The target is an SH2 domain-containing protein from Atherinomorphae.

Target sequence: MVQLPDSVFIESTETSFVEKLFKDEPIPPQDGLYGIRNSGTKTSKVLVVWDTSIGKARNYRLFEENGCIFLESELTFPNLSALIEHYHCHPLPHHGSLCLQKPYSRTLSF

Starting minibinder sequence: SEEIRRLIRLVERILRRIREIARYNEEARRLMSLFIQVRDIFRESLENPDNELEPEELERVKRILRRLRRKYRRLLRDLRSGRGGGSGSNNQ

Structure prediction before any mutation:
Amino acid sequence: MVQLPDSVFIESTETSFVEKLFKDEPIPPQDGLYGIRNSGTKTSKVLVVWDTSIGKARNYRLFEENGCIFLESELTFPNLSALIEHYHCHPLPHHGSLCLQKPYSRTLSF
Amino acid sequence: SEEIRRLIRLVERILRRIREIARYNEEARRLMSLFIQVRDIFRESLENPDNELEPEELERVKRILRRLRRKYRRLLRDLRSGRGGGSGSNNQ
Repeated sequence: MVQLPDSVFIESTETSFVEKLFKDEPIPPQDGLYGIRNSGTKTSKVLVVWDTSIGKARNYRLFEENGCIFLESELTFPNLSALIEHYHCHPLPHHGSLCLQKPYSRTLSF
Repeated sequence: SEEIRRLIRLVERILRRIREIARYNEEARRLMSLFIQVRDIFRESLENPDNELEPEELERVKRILRRLRRKYRRLLRDLRSGRGGGSGSNNQ
């Protein structure tokens, strides 16, 4: 039962904006730091995950079917929390060792 | 990028057809939503370099699209044979 801070939902359609948010925090982004942005048409969501080995974020588009959500059609989840819990313990598709770790949590600014 | 433009046209052709079925068929409505998501992914990749699909990502989306197309064809077959509304005499 994973609870996500509101800050993990980032109102942007661009990965570069999310990467800037990650890099602007006082602590450098670590493997598996993630946020969720809108697709360019705002009809779907994109899971954006920091990968230190390349110094960039990777994009995993979230698909929804029959009330289920997935990154690849072979493995579906009943909701976003379940998907995140699974990939916290298992590598993301196409990566042998990158898992979801911390949700993006904005340091309060004034 | 000719490939992505062709894929967009393919998906849009499917969307125009499935929209009519989605008025009365829940599975068609769900498939339509997924085809829209795929089209949006392809459109984004052309409109913004920041959203460009890496080769691995493109292949993932194409694999999903292939599965959606198979489901769509199956739906059409089922509707013609199972729900075609009494006038489908060739089914029996």

All structures and binding effects described here were predicted by computation, and none was measured in the laboratory.

## Met32Lys

The binder mutation Met32Lys was predicted to be neutral, so the starting design remained the current lead. Neither methionine nor lysine kept a steady contact with the target from this position on helix 2. Farther away, binder Asp50 exchanged packing against target Thr15 for a hydrogen bond to target Ser16.

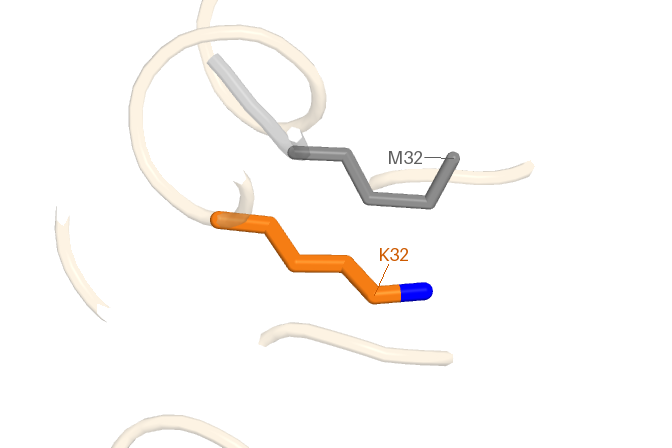
Met32Lys, with the old side chain in gray and the new one in orange; target residues, blue in the close-ups, are too distant to appear here. In every panel, a dashed line is a polar contact in that particular model; the text goes by what most predictions agree on, which may be fewer bonds.

## Glu44Met

For Glu44Met, also on helix 2, the predicted effect was negative. The glutamate had rested against target Ser39 and Gly40, hydrogen-bonded to the backbone of target Gly40 and Thr41, and formed a salt bridge with target Arg61. Methionine has comparable reach but no carboxylate to make those polar contacts, which may be why the mutant could not be placed reliably on the target.

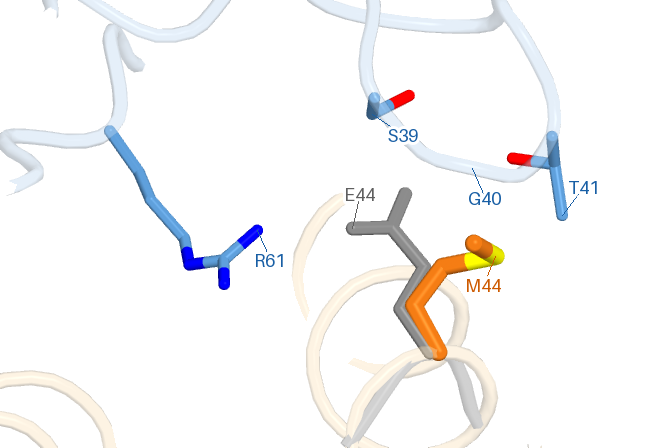
Glu44Met laid onto the earlier design's pose, beside target Ser39, Gly40, Thr41 and Arg61.

## Glu44Leu

Glu44Leu was predicted to be deleterious, and no dependable binding mode emerged. Like methionine, leucine can neither accept hydrogen bonds from the target's loop backbone nor pair with its Arg61. Hydrophobic bulk appeared to be a poor substitute at this polar site, and Glu44 stayed.

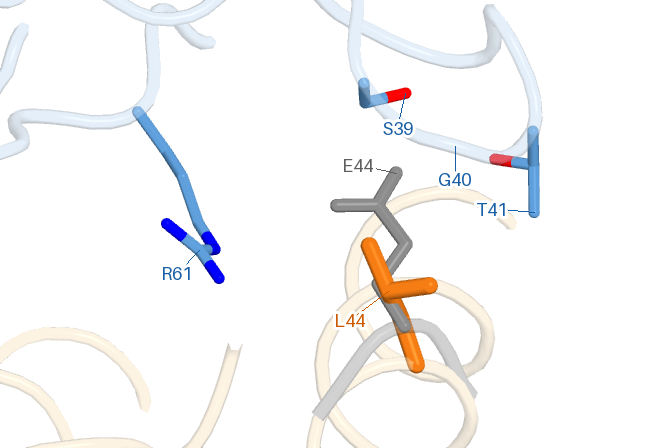
Glu44Leu with target Ser39, Gly40, Thr41 and Arg61.

## Glu57Leu

On helix 3, Glu57Leu had a negative predicted effect and was dropped. The glutamate had only grazed target Asn59, yet without it the binder's placement became uncertain. So faint a contact did not explain the result.

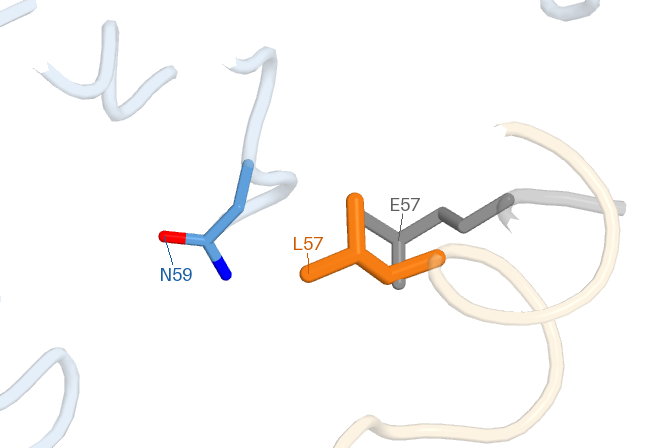
Glu57Leu near target Asn59.

## Asp40Glu

Asp40Glu, which lengthened an acidic side chain on helix 2, was predicted to be neutral and was not adopted. Aspartate had hydrogen-bonded to target Thr41 and Thr43, whereas glutamate merely brushed Thr41. Elsewhere, gains such as a salt bridge from binder Glu56 to target Arg58 came with losses such as that from binder Lys71 to target Glu65. Either these changes balanced out or the threonine contacts contributed little.

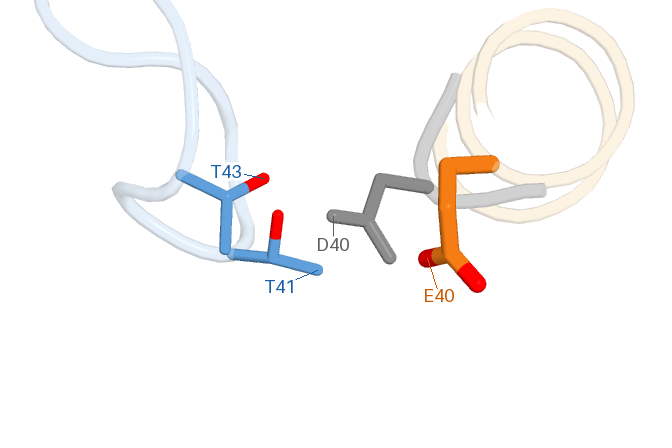
Asp40Glu beside target Thr41 and Thr43.

## Leu34His + Glu44Asp

The helix 2 pair Leu34His + Glu44Asp was predicted to be deleterious and was discarded. Binder Leu34 had lain against target Glu65, but the mutant gave no trustworthy complex for comparison. Aspartate keeps the charge of Glu44 but may be too short to reach both the target's loop backbone and its Arg61. The histidine could equally have been responsible.

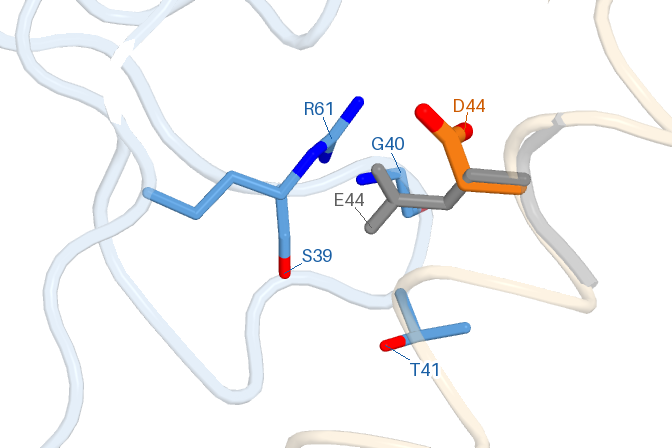
Glu44Asp superimposed on the earlier design's pose, with target Ser39, Gly40, Thr41 and Arg61.

## Gln37Glu + Leu53Phe

With Gln37Glu + Leu53Phe, the predicted effect was negative, leaving the current lead unchanged. Gln37 on helix 2 had packed against target Phe63 and hydrogen-bonded to the backbone of target Glu64, while Leu53 in the binder's loop had scarcely reached target Arg61. Loss of the amide's hydrogen-bond donor or added bulk in the loop might have been the cause, but the mutant's position was uncertain and neither mutation was tested alone.

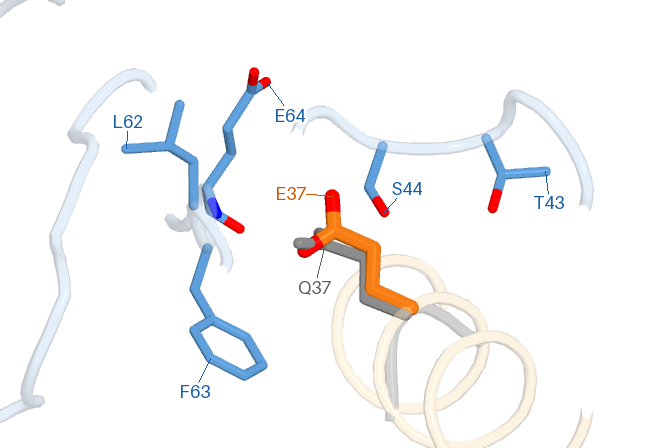
Gln37Glu laid onto the earlier design's pose, with target Thr43, Ser44, Leu62, Phe63 and Glu64.

## Glu56Gln

Glu56Gln on helix 3 was predicted to be strongly beneficial, and this mutant became the current lead. Where glutamate had only skimmed target His94, glutamine packed against it and hydrogen-bonded to target Arg58. Binder Leu34 and Val38 also gained packing with target Phe70 and Phe63, respectively, and binder Glu57 reached the backbone of target Arg61, although some contacts of binder Arg30, Asp40 and Asp50 lapsed. A neutral amide is less costly to bury than a carboxylate, which may have let the helices settle more closely.

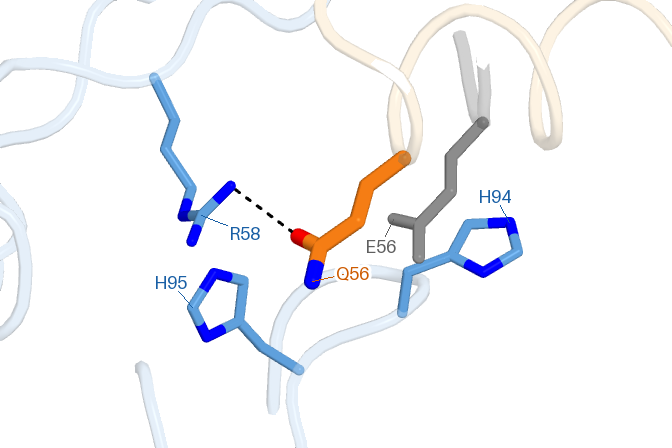
Glu56Gln with target Arg58, His94 and His95.

## Ile18Leu

Added to the Gln56 design, Ile18Leu had a negative predicted effect and was not kept. Neither isomer made a lasting target contact from helix 1, and the only loss was the packing of binder Asp50 against target Thr15. Altered packing between the binder's own helices is possible, but the contacts gave no clear explanation.

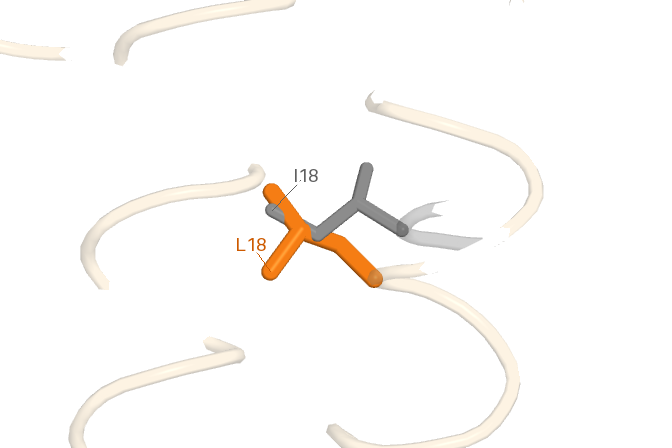
Ile18Leu, with no target residue near enough to be drawn.

## Glu44Pro + Glu57Asp

Glu44Pro + Glu57Asp was predicted to be severely deleterious, and the mutant, which lacked a reliable placement, was set aside. Proline removed the carboxylate that engaged target Gly40, Thr41 and Arg61, and it may also have distorted helix 2. The shorter Asp57 might have fallen short of the target Arg61 backbone, though its share of the damage could not be separated.

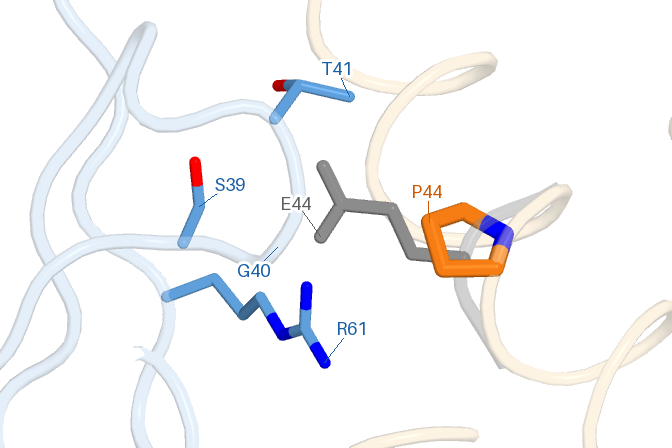
Glu44Pro overlaid on the earlier design's pose, beside target Ser39, Gly40, Thr41 and Arg61.

## Leu34Lys + Asp50Glu

The predicted effect of Leu34Lys + Asp50Glu was strongly negative, and neither mutation was retained. In the current lead, Leu34 lay against target Glu65 and Phe70, while the binder's loop residue Asp50 hydrogen-bonded to the backbone of target Thr15 and Ser16. A charge beside the phenyl ring or an overlong acid in the loop could have interfered, but there was no credible model of the complex to check.

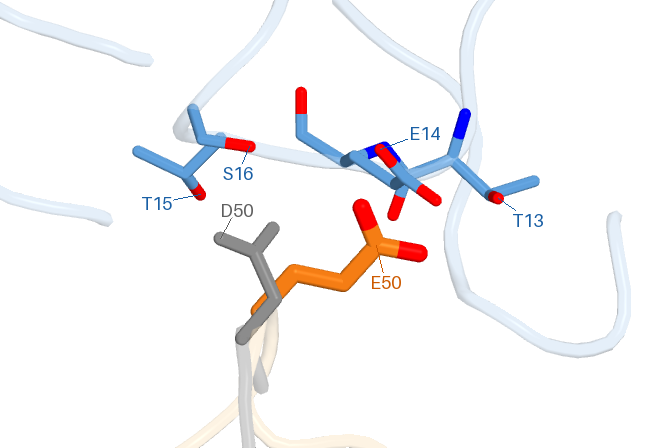
Asp50Glu laid onto the earlier design's pose, with target Thr13, Glu14, Thr15 and Ser16.

## Arg30Asn + Leu34Val

Arg30Asn + Leu34Val, a turn apart on helix 2, was predicted to be beneficial, and both mutations joined Gln56 in the current lead. Asn30 kept the arginine's packing against target Asn66 and added a hydrogen bond to it. Val34 still touched target Glu65 but no longer Phe70.

On helix 3, binder Val61 and Ile64 gained packing with target Phe63 and Phe70, respectively, and binder Lys71 paired with target Glu65. Binder Gln56 lost its hydrogen bond to target Arg58, and binder Arg60 its packing with target Tyr60. The smaller side chains may have helped helix 3 approach the phenylalanines, but the credit belonged to the pair.

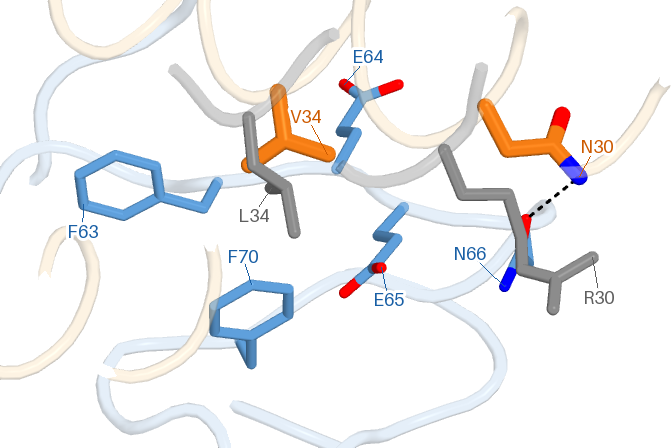
Arg30Asn + Leu34Val with target Phe63, Glu64, Glu65, Asn66 and Phe70.

## Gln56Arg

Gln56Arg was predicted to be deleterious, so glutamine stayed. Arginine preserved the packing against target His94 and even added a hydrogen bond to its backbone, so the contacts alone did not account for the outcome. Since glutamine fared better than both glutamate and arginine, this site may prefer an uncharged side chain.

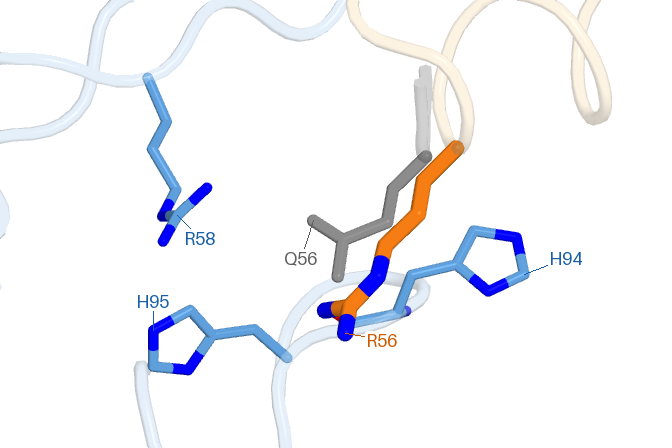
Gln56Arg beside target Arg58, His94 and His95.

## Arg60Glu

The charge reversal Arg60Glu on helix 3 had a large negative predicted effect and was rejected. Arginine had hydrogen-bonded to the backbone of target Arg61 and Leu71 and rested against target Leu71 and Pro93. Glutamate found the backbone of target Ser73 but sat close to target Glu72 and Glu74, where repulsion was likely. Binder Asn30 and Asp50 lost contacts too, suggesting a disturbance across the interface.

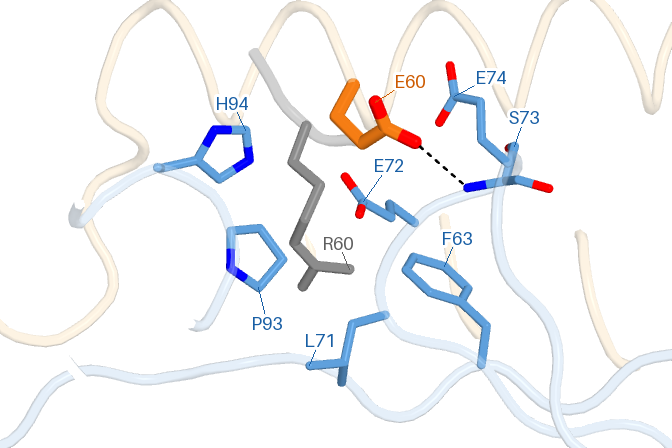
Arg60Glu with target Phe63, Leu71, Glu72, Ser73, Glu74, Pro93 and His94.

## Glu54Phe

In the binder's loop, Glu54Phe was predicted to be highly deleterious and was not carried forward. The salt bridge to target Arg58 disappeared, and phenylalanine found no stable partner. Binder Glu57 and Arg60 also lost their hydrogen bonds to the target Arg61 backbone, and binder Val61 came off target Phe63. The salt bridge may therefore have helped hold the start of helix 3 in place.

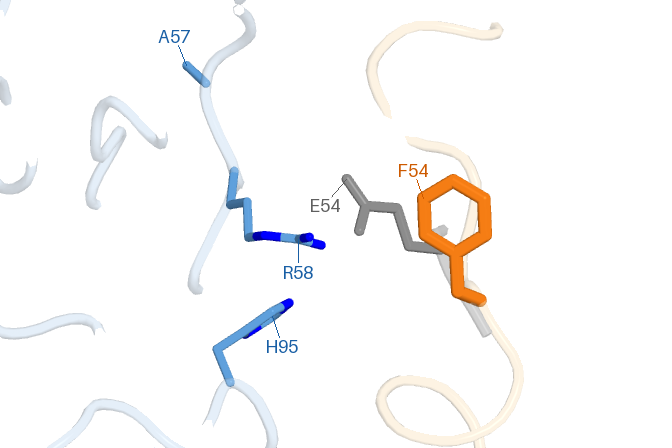
Glu54Phe near target Ala57, Arg58 and His95.

## Ile41Thr

For Ile41Thr on helix 2, the predicted effect was positive, making this mutant the current lead. Isoleucine had packed against target Arg61 and Phe63. Threonine gave up the phenylalanine but stayed against the arginine and hydrogen-bonded to it, so a small hydroxyl-bearing residue seemed better suited to that charged neighbor. Binder Arg60 also regained packing with target Tyr60, while binder Arg63 lost a salt bridge to target Glu72.

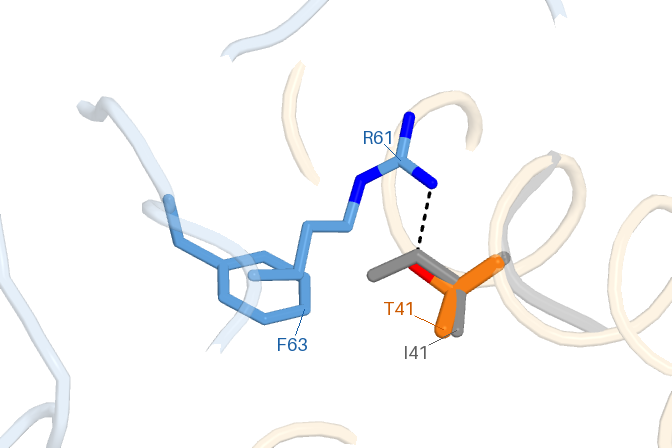
Binder Ile41Thr with target Arg61 and Phe63.

## Glu57Gln + Lys71Asp

Together, the helix 3 mutations Glu57Gln + Lys71Asp were predicted to be deleterious, and the current lead stood. Gln57 lay against target Tyr60 instead of hydrogen-bonding to the target Arg61 backbone, and binder Arg60 lost its own bond to that backbone. Asp71 put a negative charge beside target Glu65, where lysine had made a salt bridge. Either mutation could plausibly have caused the decline.

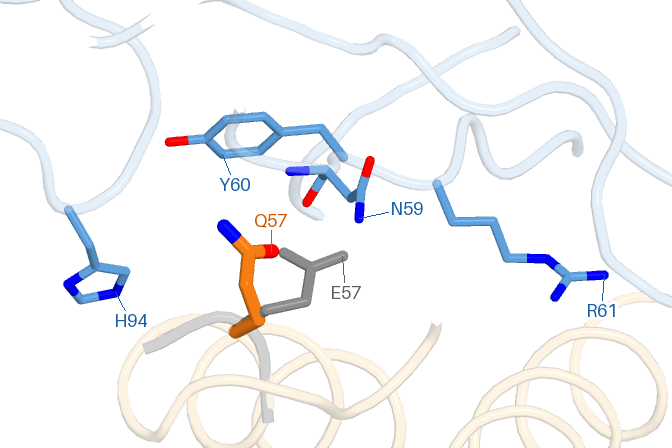
Glu57Gln with target Asn59, Tyr60, Arg61 and His94.

## Asn48Val + Asp50Asn

The loop mutant Asn48Val + Asp50Asn was predicted to be neutral and was not adopted. Asn48 had hardly touched target Glu14, whereas valine packed against target Gly40. Asn50 kept only a glancing contact with target Ser16, giving up the aspartate's hydrogen bonds to target Thr15 and Ser16. The new packing and a restored salt bridge from binder Arg63 to target Glu72 may have offset that loss.

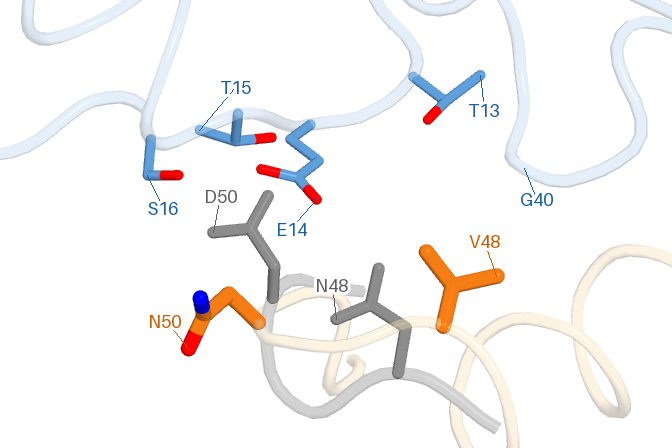
Asn48Val + Asp50Asn with target Thr13, Glu14, Thr15, Ser16 and Gly40.

## The final design and what the predictions favored

The best design carried Arg30Asn + Leu34Val + Ile41Thr + Glu56Gln, whose combined predicted effect relative to the start was strongly positive. Its interface was modelled with confidence.

Final sequence: SEEIRRLIRLVERILRRIREIARYNEEARNLMSVFIQVRDTFRESLENPDNELEPQELERVKRILRRLRRKYRRLLRDLRSGRGGGSGSNNQ

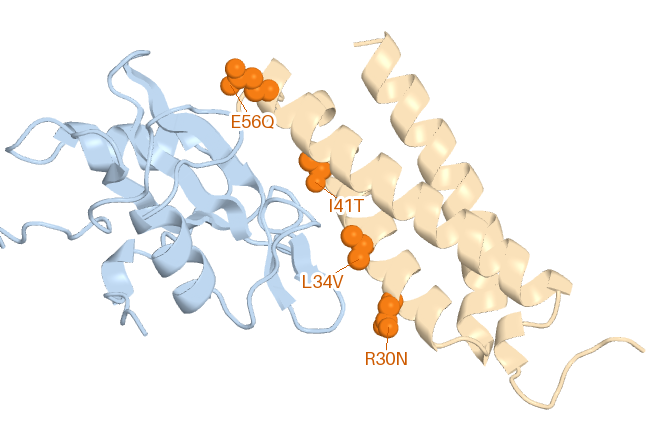
The whole final complex, with the target in pale blue, the binder in pale orange and the side chains that differ from the start as orange spheres.

The predictions favored charged anchors on the binder: Glu44 for target Gly40, Thr41 and Arg61, Glu54 for target Arg58, and Arg60 for the target backbone near Glu72 and Glu74. Around these, they preferred a neutral amide at binder position 56, a small hydroxyl-bearing side chain at 41 and glutamate at 57, with the compact Asn30 and Val34 supported only as a pair.

Binder Gln37, Val61 and Ile64 covered the patch formed by target Phe63 and Phe70, binder Arg67 and Lys71 paired with target Glu74 and Glu65, and binder Asp50 held target Thr15 and Ser16, although none of these was mutated alone. The predictions argued against hydrophobic replacements for the glutamates at binder positions 44, 54 and 57, against either charge at 56, and against an acid at 60, where it faced the target's own glutamates.